# Antibody Side Chains at the Interface with a DUF4304 Protein

The target is a bacterial DUF4304 domain-containing protein.

Target sequence (residues cited without a prefix): MPMLGDRGFSFDGSRTFRRSLSNGTIAQLVNFQLGQRSQEGRFTVNLGVFVLGELLSNPPAVTASNALEHHCSGPRRTRLGTMHPGLIPALANVPLVGALLGPKDVWWPFVEDQGRTDTSLRECLLLLERHGFAWLAQATPRGASDD

Starting antibody Fv (heavy chain H:, light chain L:, each numbered sequentially): VH: EVQLVQSGPELKKPGASVKVSCKASGYTVTHRSSNWVRQAPGQGLEWMGWILRSLEEITYADDFKGRFVFSLDTSVSTAYLQISSLKAEDTAVYYCERGADSNNWGQGTLVTVSS VL: DIQVTQSPSSLSASVGDRVTITCITSTDANNYLNWYQQKPGKVPKLLISGASSLQPGVPSRFSGSGSGTDFTLTISSLQPEDVATYYCLQSNIYTDTFGQGTKVEIK

Co-folded model of the target and the binder:
Amino acid sequence: MPMLGDRGFSFDGSRTFRRSLSNGTIAQLVNFQLGQRSQEGRFTVNLGVFVLGELLSNPPAVTASNALEHHCSGPRRTRLGTMHPGLIPALANVPLVGALLGPKDVWWPFVEDQGRTDTSLRECLLLLERHGFAWLAQATPRGASDD
Amino acid sequence: EVQLVQSGPELKKPGASVKVSCKASGYTVTHRSSNWVRQAPGQGLEWMGWILRSLEEITYADDFKGRFVFSLDTSVSTAYLQISSLKAEDTAVYYCERGADSNNWGQGTLVTVSS
Amino acid sequence: DIQVTQSPSSLSASVGDRVTITCITSTDANNYLNWYQQKPGKVPKLLISGASSLQPGVPSRFSGSGSGTDFTLTISSLQPEDVATYYCLQSNIYTDTFGQGTKVEIK
């Protein structure tokens, strides 16, 4: 995930990338979540901005270094799939295809293809570049500084 | 600190070619998008397209498909805009910018095409 | 084909006036609409991203609103240093499109 590393995100060894801000009081989160039940065999990407002390319901042990998406307040979390205009916008006017591929909370299939680069992952990284990182900045308190 | 430094002004005749460079520092040029924006004299901003080498993505806006080519040279951290078969209407300032809601723009390169 | 129509093309107002610039998109932009300021001879400067999020260092007299196809940039109290051309930019996953620009001048 070179794009995430270059933007200052660190991988936690599991499924979450975190970028620490404002002396570790704020974290931007990119979290890969595997689907269950109706979403089995798919994944989504959660985006969040954790602000230490903003949600009083968080346990005291939750910090910017271990926060997850659900430790972020409602305005400071979203799913990347909601930013997708549709998988193929030119097909949006084709009956039935537009209903499947139009703007929705997209979950990507988790498939092992021939080759190394997964089409689902490439699309997620394009969405991160175009909209996701901008959203993280917008959801971050003004005046936050890099660590 | 992120900086984008562009090559100097160019004076060309119709039919020639030009290559505008945009040297990036403070980030890895292949892992971020490089966007190109044109501004003809006295006119508005026009988005020309972008390149993101790590994802093998190159997109040209419709008006810039053909004579306009984006490329990168990673050994010198430099993005390039090449314009072939120059026309008088290509006279403009050309900006590179990092995209993705960044506020990092090159200083602009004036290309003048005059007979 | 995405079209972004910005209005007015120019305006002239007094210091202290409330200034409103509108941007109408031909397709649903959701909130992926940015506002830029460009002073003569200068590079464009990002003011607002995501329709309403002020960039660091941007004075609080600037605000953005709207979603979908109708967007507004407001300067609550125009200052002499706000003389510039303002552009909106619609983004999607593949392309960006600028509005035509609005020149703002002081009477």

All structures and binding effects described here are computed rather than measured.

## CDR-L3 and CDR-H2 along the target's R122–H131 stretch

The first variant carries L:Y94W, which enlarges a CDR-L3 tyrosine that only grazes target R130. Its predicted effect is unfavorable for binding, and the starting design remains the incumbent, the best design so far. The tryptophan does reach the target, resting against L126. A plausible reading is that accommodating the bulky indole in this loop costs more than the added hydrophobic contact returns.

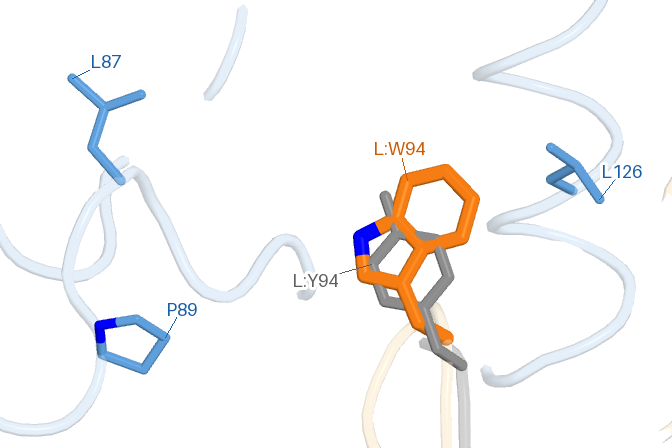
L:Y94W beside target L87, P89 and L126, with the old side chain in gray, the new one in orange and target residues in blue. The close-ups each come from a single predicted structure, whose polar contacts are dashed; the discussion ignores those that don't recur across predictions.

In the same loop, L:S91R replaces a serine in light contact with R130 and H131. This variant is predicted to bind the target about equally well, and the incumbent stays. The arginine lies against R130, bringing like charges together, while H:R32 loses its salt bridge to E129. The extra packing may roughly offset the poorer electrostatics.

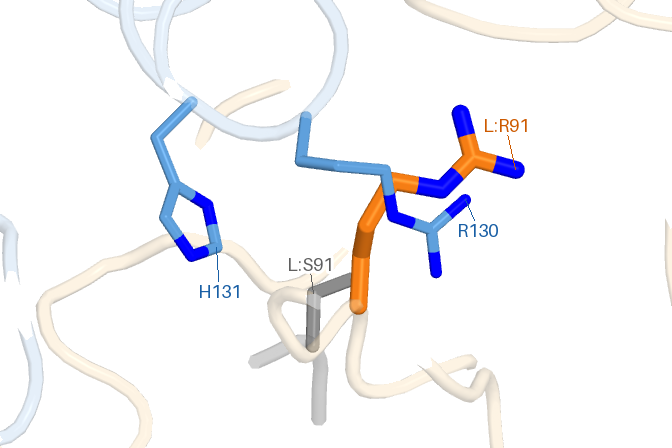
L:S91R with target R130 and H131.

The next variant combines H:S54R and H:L55Y in CDR-H2. The serine has no consistent partner, whereas the leucine sits against L125 and L126 and forms a backbone hydrogen bond with R122. The computed effect on binding is strongly detrimental, and neither mutation is kept. The variant cannot be placed reliably on the target, so its contacts are unknown. Tyrosine may be too large for the leucine's place on the helix, or arginine may be unwelcome at a site already rich in arginines.

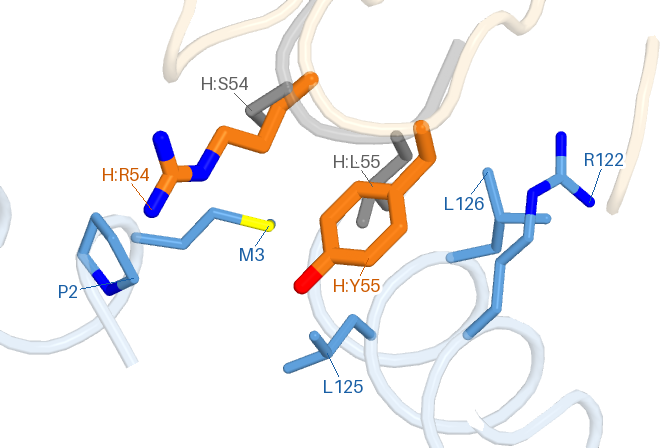
H:S54R and H:L55Y overlaid on the incumbent's pose, with target P2, M3, R122, L125 and L126.

H:E57D removes a methylene group from a CDR-H2 glutamate that forms a salt bridge with R122 and leans on L126. The expected effect on affinity is severely detrimental, and the glutamate is retained. No dependable binding geometry emerges. Because this lone mutation preserves the charge, it suggests that reach matters: glutamate can lay its aliphatic portion on L126 and still deliver its carboxylate to R122, which aspartate may be too short to do.

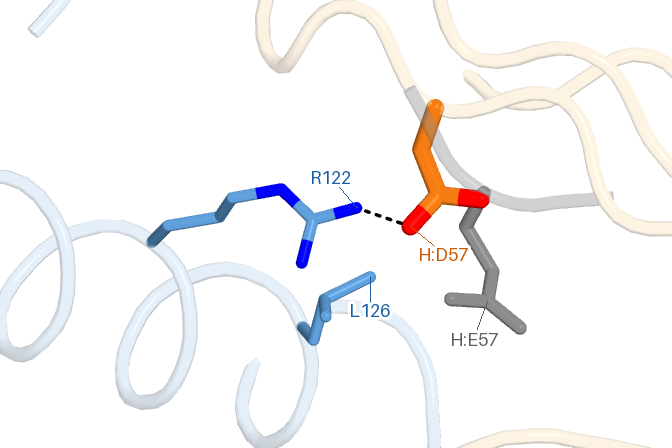
H:E57D with target R122 and L126.

## The surroundings of target E129, R130 and A134

H:S33I is paired with the framework mutation L:S49K. In CDR-H1, H:S33 hydrogen-bonds to E129 through both backbone and side chain, while L:S49 hydrogen-bonds to Q138. If the binder takes on both mutations, its engagement with the target is expected to be preserved, and the incumbent is unchanged.

The isoleucine keeps the backbone bond and trades the hydroxyl's interaction for packing against E129 and R130. The lysine gives up Q138 and merely brushes A134. Nearby, H:R32 switches its salt bridge from E129 to D6, H:H31 gains contact with M3 and H:E57 packs against R122, while H:W50 and H:L52 lose their packing with R130 and E129, respectively. These gains and losses appear to cancel.

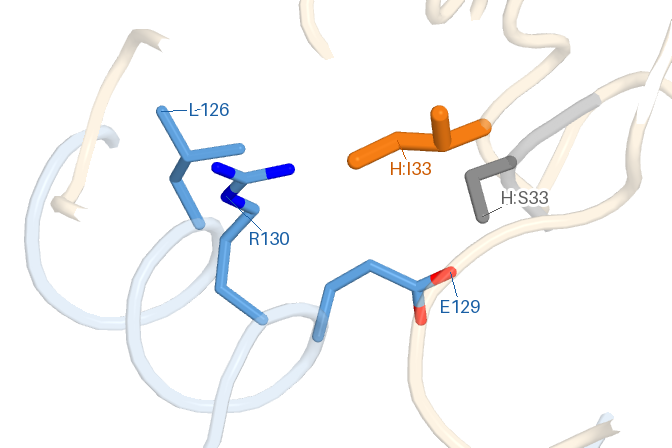
H:S33I with target L126, E129 and R130.

The following variant joins H:D101E in CDR-H3 to L:I93Q in CDR-L3. The aspartate rests on A134, and the isoleucine contacts P85, L126 and L127 while making a backbone hydrogen bond with R130. Relative to the incumbent, the pair is predicted to bind better, and both mutations are carried forward.

H:E101 now forms a salt bridge with R7 and lies against both F133 and A134. L:Q93 keeps the backbone bond but surrenders the hydrophobic contacts. Elsewhere, H:W50 gains packing with E129 and H:L52 with M3, while the H:R32 bridge to E129 disappears. The longer acid reaching R7 is an attractive explanation, although neither mutation is tested alone.

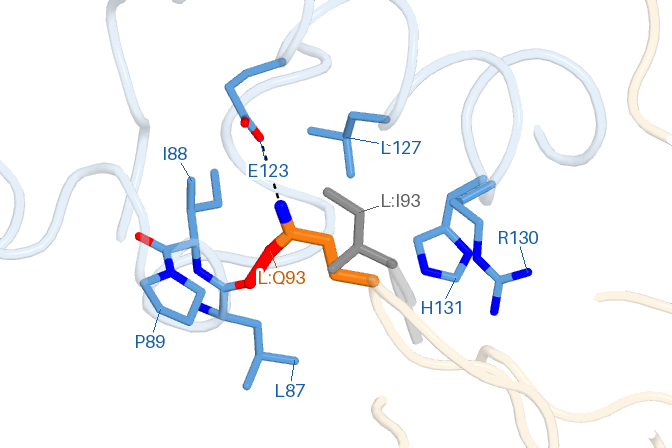
L:I93Q among target residues including L87, P89, L127, R130 and H131.

## Light-chain contacts from target M83 to R142

L:Y32H and L:D96G alter a CDR-L1 tyrosine that lies against M83 and H131 and a CDR-L3 aspartate that forms a salt bridge with R130. Their modelled effect is highly unfavorable for binding, and both are discarded. The antibody adopts a different pose, in which L:H32 meets target L55, S57 and H71 and hydrogen-bonds to S57 and the backbone of H70. L:G96 has no persistent contact. Removing the tyrosine's packing and the charge pair together probably undermines the original arrangement, and the contacts at the new location do not appear to compensate.

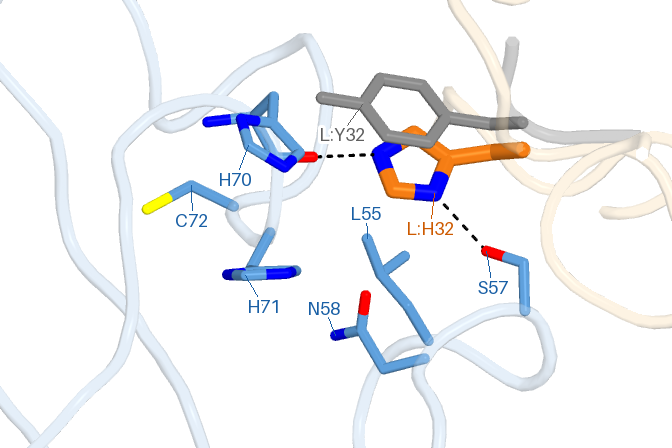
L:Y32H with the incumbent overlaid on the variant's pose, showing target L55, S57, H70 and H71.

The same tyrosine is mutated in L:Y32V, now alongside L:L54T, which replaces a CDR-L2 leucine resting on R142. This variant is predicted to bind the target far more weakly and is not retained. Valine still touches H131 but no longer M83, and threonine makes a backbone hydrogen bond with R142 in place of the leucine's packing.

L:N30 and L:Q93 acquire hydrogen bonds to H84, and L:Q93 contacts L127, but the L:S49 bond to Q138 and the H:L52 contact with M3 are lost. Both replacements of L:Y32 are consistent with a need for a large ring spanning M83 and H131, though each has a companion mutation that could be responsible.

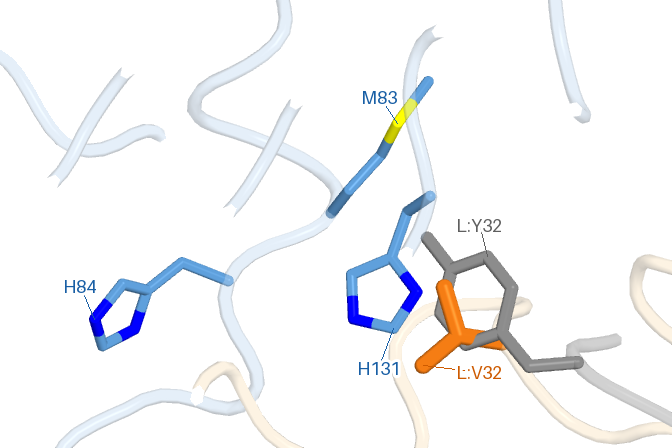
L:Y32V with target M83, H84 and H131.

## CDR-H2 and CDR-L2 on the flanks of the site

H:E57P returns to the glutamate that engages R122 and L126. It is combined with L:G50V, at a CDR-L2 glycine that only skims Q138. The predicted effect on binding is strongly detrimental, so the incumbent stands. No trustworthy pose is available to interpret. Proline removes the carboxylate and constrains the backbone, which fits the sensitivity seen with H:E57D, but crowding by the new valine cannot be excluded.

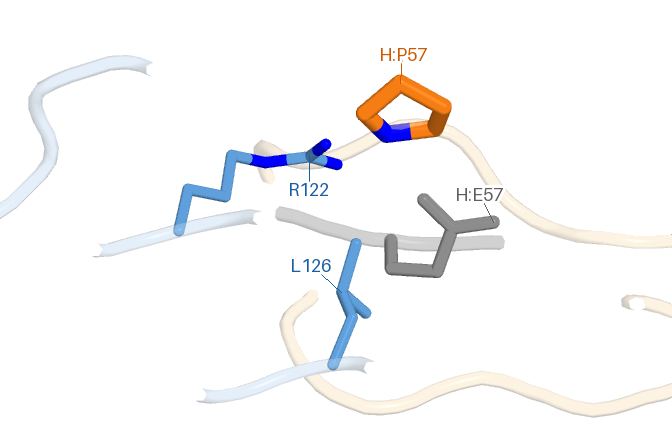
H:E57P overlaid on the incumbent's pose, with target R122 and L126.

The single mutation H:S54E lengthens a serine that, in the current incumbent, makes marginal contact with M3. The expected effect on affinity is beneficial, and this variant becomes the incumbent. The glutamate settles against P2 and M3 and hydrogen-bonds to the M3 backbone, while H:L52 and H:L55 relinquish their contacts with M3.

Here the gain can be assigned to one mutation. P2 and M3 begin a helix, where backbone amides lack their usual partners and the helix dipole favors negative charge. The carboxylate plausibly caps this helix end, which serine is too short to engage well.

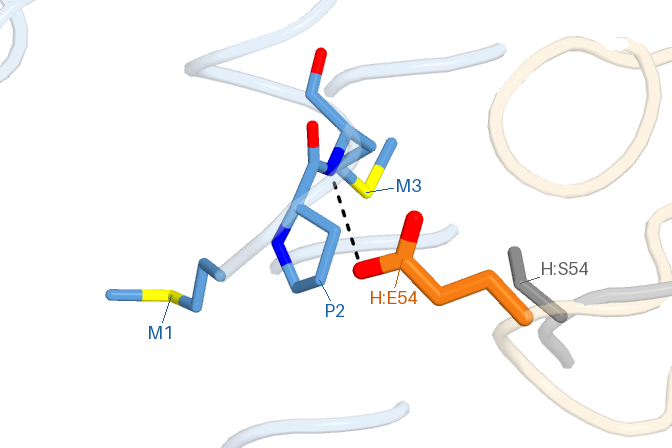
H:S54E with target M1, P2 and M3.

L:S53H and L:Y94H introduce histidines in place of a CDR-L2 serine lying against Q138 and the CDR-L3 tyrosine at the fringe of R130. With these mutations, the binder's engagement is predicted to stay about the same, and neither is adopted. L:H53 keeps the Q138 contact and adds a hydrogen bond to its backbone. L:H94 remains peripheral, and L:T95 loses its backbone bond with R130, perhaps offsetting that addition. Position L:94 seems to accept a smaller ring more readily than tryptophan.

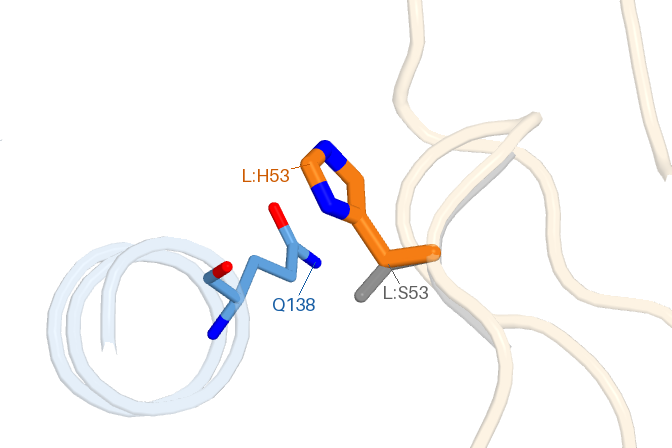
L:S53H with target Q138.

## The heavy-chain loops and the light-chain rim

H:L55E is tested with H:E101P. The leucine covers L125 and L126 and has a backbone bond with R122, while the glutamate pairs with R7 and contacts F133 and A134. Relative to the incumbent, this variant is computed to bind far worse, and it is set aside. Its placement on the target is too uncertain to assign contacts. Either change could be costly, since one puts a charge against a hydrophobic patch and the other removes a salt bridge while stiffening CDR-H3.

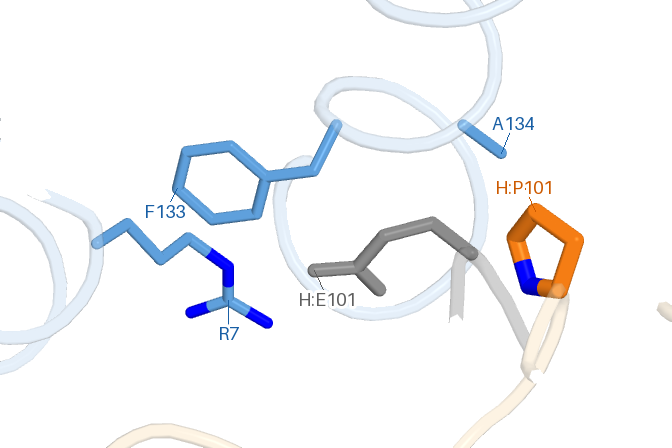
H:E101P overlaid on the incumbent's pose, with target R7, F133 and A134.

H:Y27W and L:D28E enlarge residues at the edge of the site: a CDR-H1 tyrosine just within reach of D6, and a CDR-L1 aspartate that brushes P89, A92 and N93. The predicted effect is unfavorable for binding, and the incumbent is kept. The tryptophan finds no stable partner, whereas L:E28 rests on A92. H:R32 gains a hydrogen bond to the D6 backbone, and H:L55 and H:E101 gain packing with M3 and R7, respectively, but H:T28 loses its backbone bond with D6. A disturbed CDR-H1 is possible, although the contacts do not clearly explain the result.

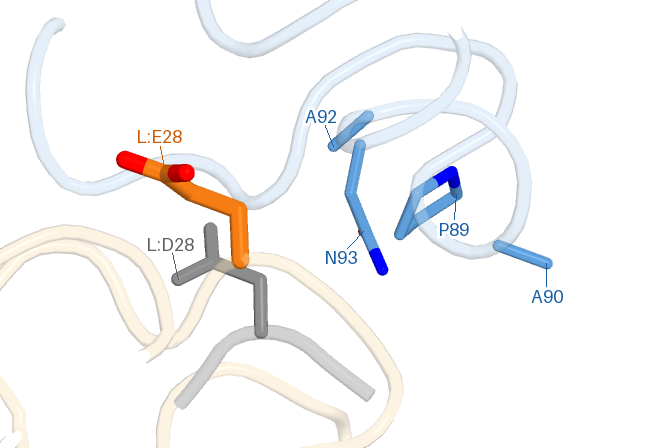
L:D28E with target P89, A90, A92 and N93.

H:L52M and H:E101N replace a CDR-H2 leucine that lies against E129 and the CDR-H3 glutamate that engages R7, F133 and A134. The variant is expected to bind the target much more weakly and is dropped. It yields no well-defined complex. Asparagine is shorter than glutamate and uncharged, so, like proline, it cannot form the salt bridge with R7. That shared loss suggests a role for the acid, though the more flexible methionine may also contribute.

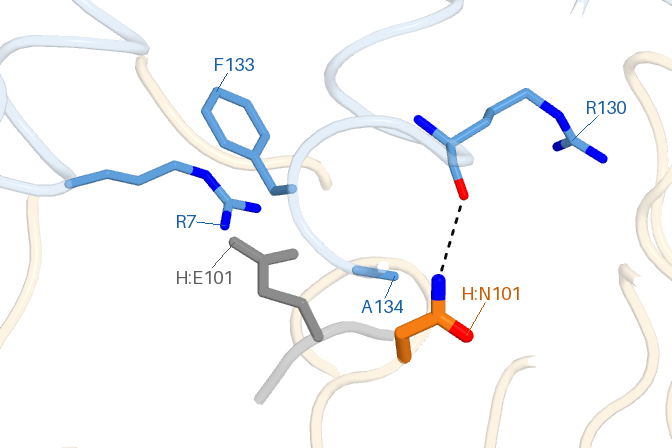
H:E101N with target R7, R130, F133 and A134.

H:A100S adds a hydroxyl to a CDR-H3 alanine with no regular target contact, while L:N92G removes a CDR-L3 side chain that by now only grazes R130 and H131. The computed effect on binding is favorable, and both mutations enter the incumbent. H:S100 rests against E129 and hydrogen-bonds to its backbone. L:G92 lightly touches P85, against which L:Y94 now packs. The hydroxyl may supply a polar contact with little added bulk, and glycine may let CDR-L3 settle toward P85, but their contributions cannot be separated.

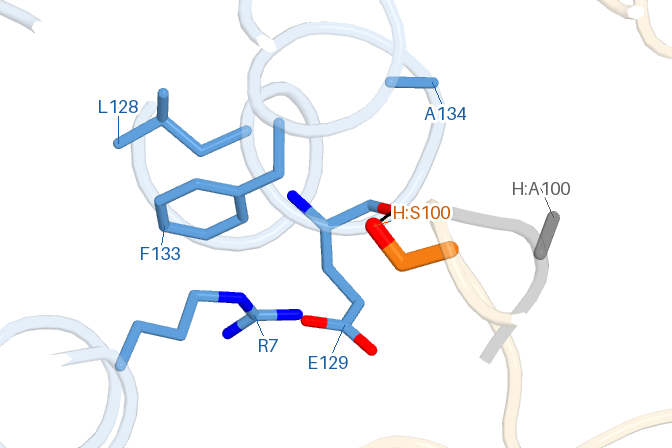
H:A100S with target R7, L128, E129, F133 and A134.

H:Y27W then reappears with L:D28K. The tyrosine still has only glancing contact with D6, and the aspartate now has no lasting partner. The predicted effect on affinity is severely detrimental, and the incumbent is unchanged. Without a reliable pose, contacts offer no explanation. Both variants containing H:Y27W fare poorly, which casts suspicion on the tryptophan. The larger loss here might reflect charge reversal at L:28, although the incumbent also differs between the two comparisons.

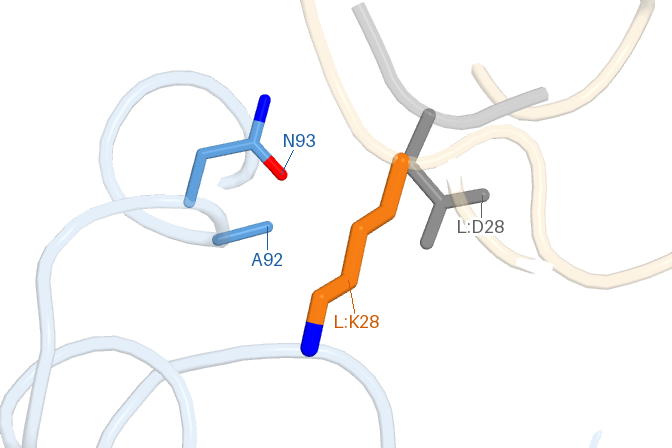
L:D28K with target A92 and N93.

## The interface as a whole

The best design carries H:S54E, H:A100S, H:D101E, L:N92G and L:I93Q. It is predicted to bind far better than the starting antibody, and its interface is modelled with confidence.

Final sequence: VH: EVQLVQSGPELKKPGASVKVSCKASGYTVTHRSSNWVRQAPGQGLEWMGWILRELEEITYADDFKGRFVFSLDTSVSTAYLQISSLKAEDTAVYYCERGSESNNWGQGTLVTVSS VL: DIQVTQSPSSLSASVGDRVTITCITSTDANNYLNWYQQKPGKVPKLLISGASSLQPGVPSRFSGSGSGTDFTLTISSLQPEDVATYYCLQSGQYTDTFGQGTKVEIK

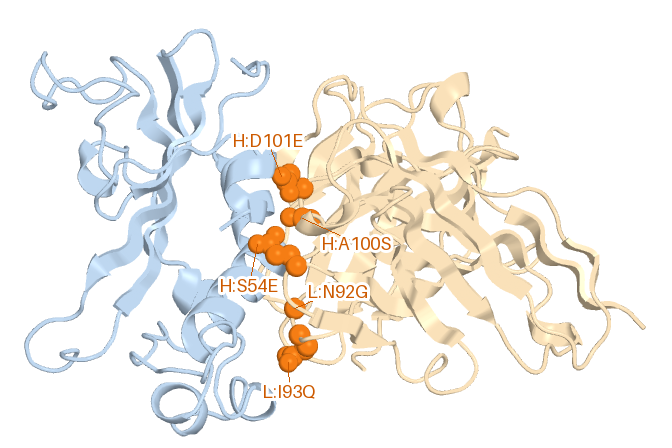
The final complex, with the target in pale blue, the binder in pale orange and side chains that differ from the start as orange spheres.

The predictions favor acidic side chains that reach the target's arginines: H:E57 for R122, H:E101 for R7 and L:D96 for R130. The evidence is most direct at H:57, where even aspartate is a poor substitute. Glutamate is also favored at H:54, facing the helix end at P2 and M3.

Around these charges, the models favor hydrophobic or aromatic cover, with H:L55 on L125 and L126, H:W50 and H:L52 along the same helix, and L:Y32 across M83 and H131. Serines at H:33 and H:100 hydrogen-bond to E129, although isoleucine appears tolerable at H:33. CDR-L3 holds R130 and H131 through backbone hydrogen bonds and accommodates glycine at L:92 and glutamine at L:93. On the flanks, CDR-H1 engages D6, and CDR-L2 with its neighboring framework meets Q138 and R142.

The predictions argue against shortening or removing the salt-bridging acids, shrinking L:Y32, placing a charge or a large ring at H:55, and introducing tryptophan at L:94 or H:27, though most of these cautions rest on paired mutations. They favor modest extensions that bring a polar group to a nearby charge or backbone partner while leaving the packing of H:W50, H:L55 and L:Y32 in place.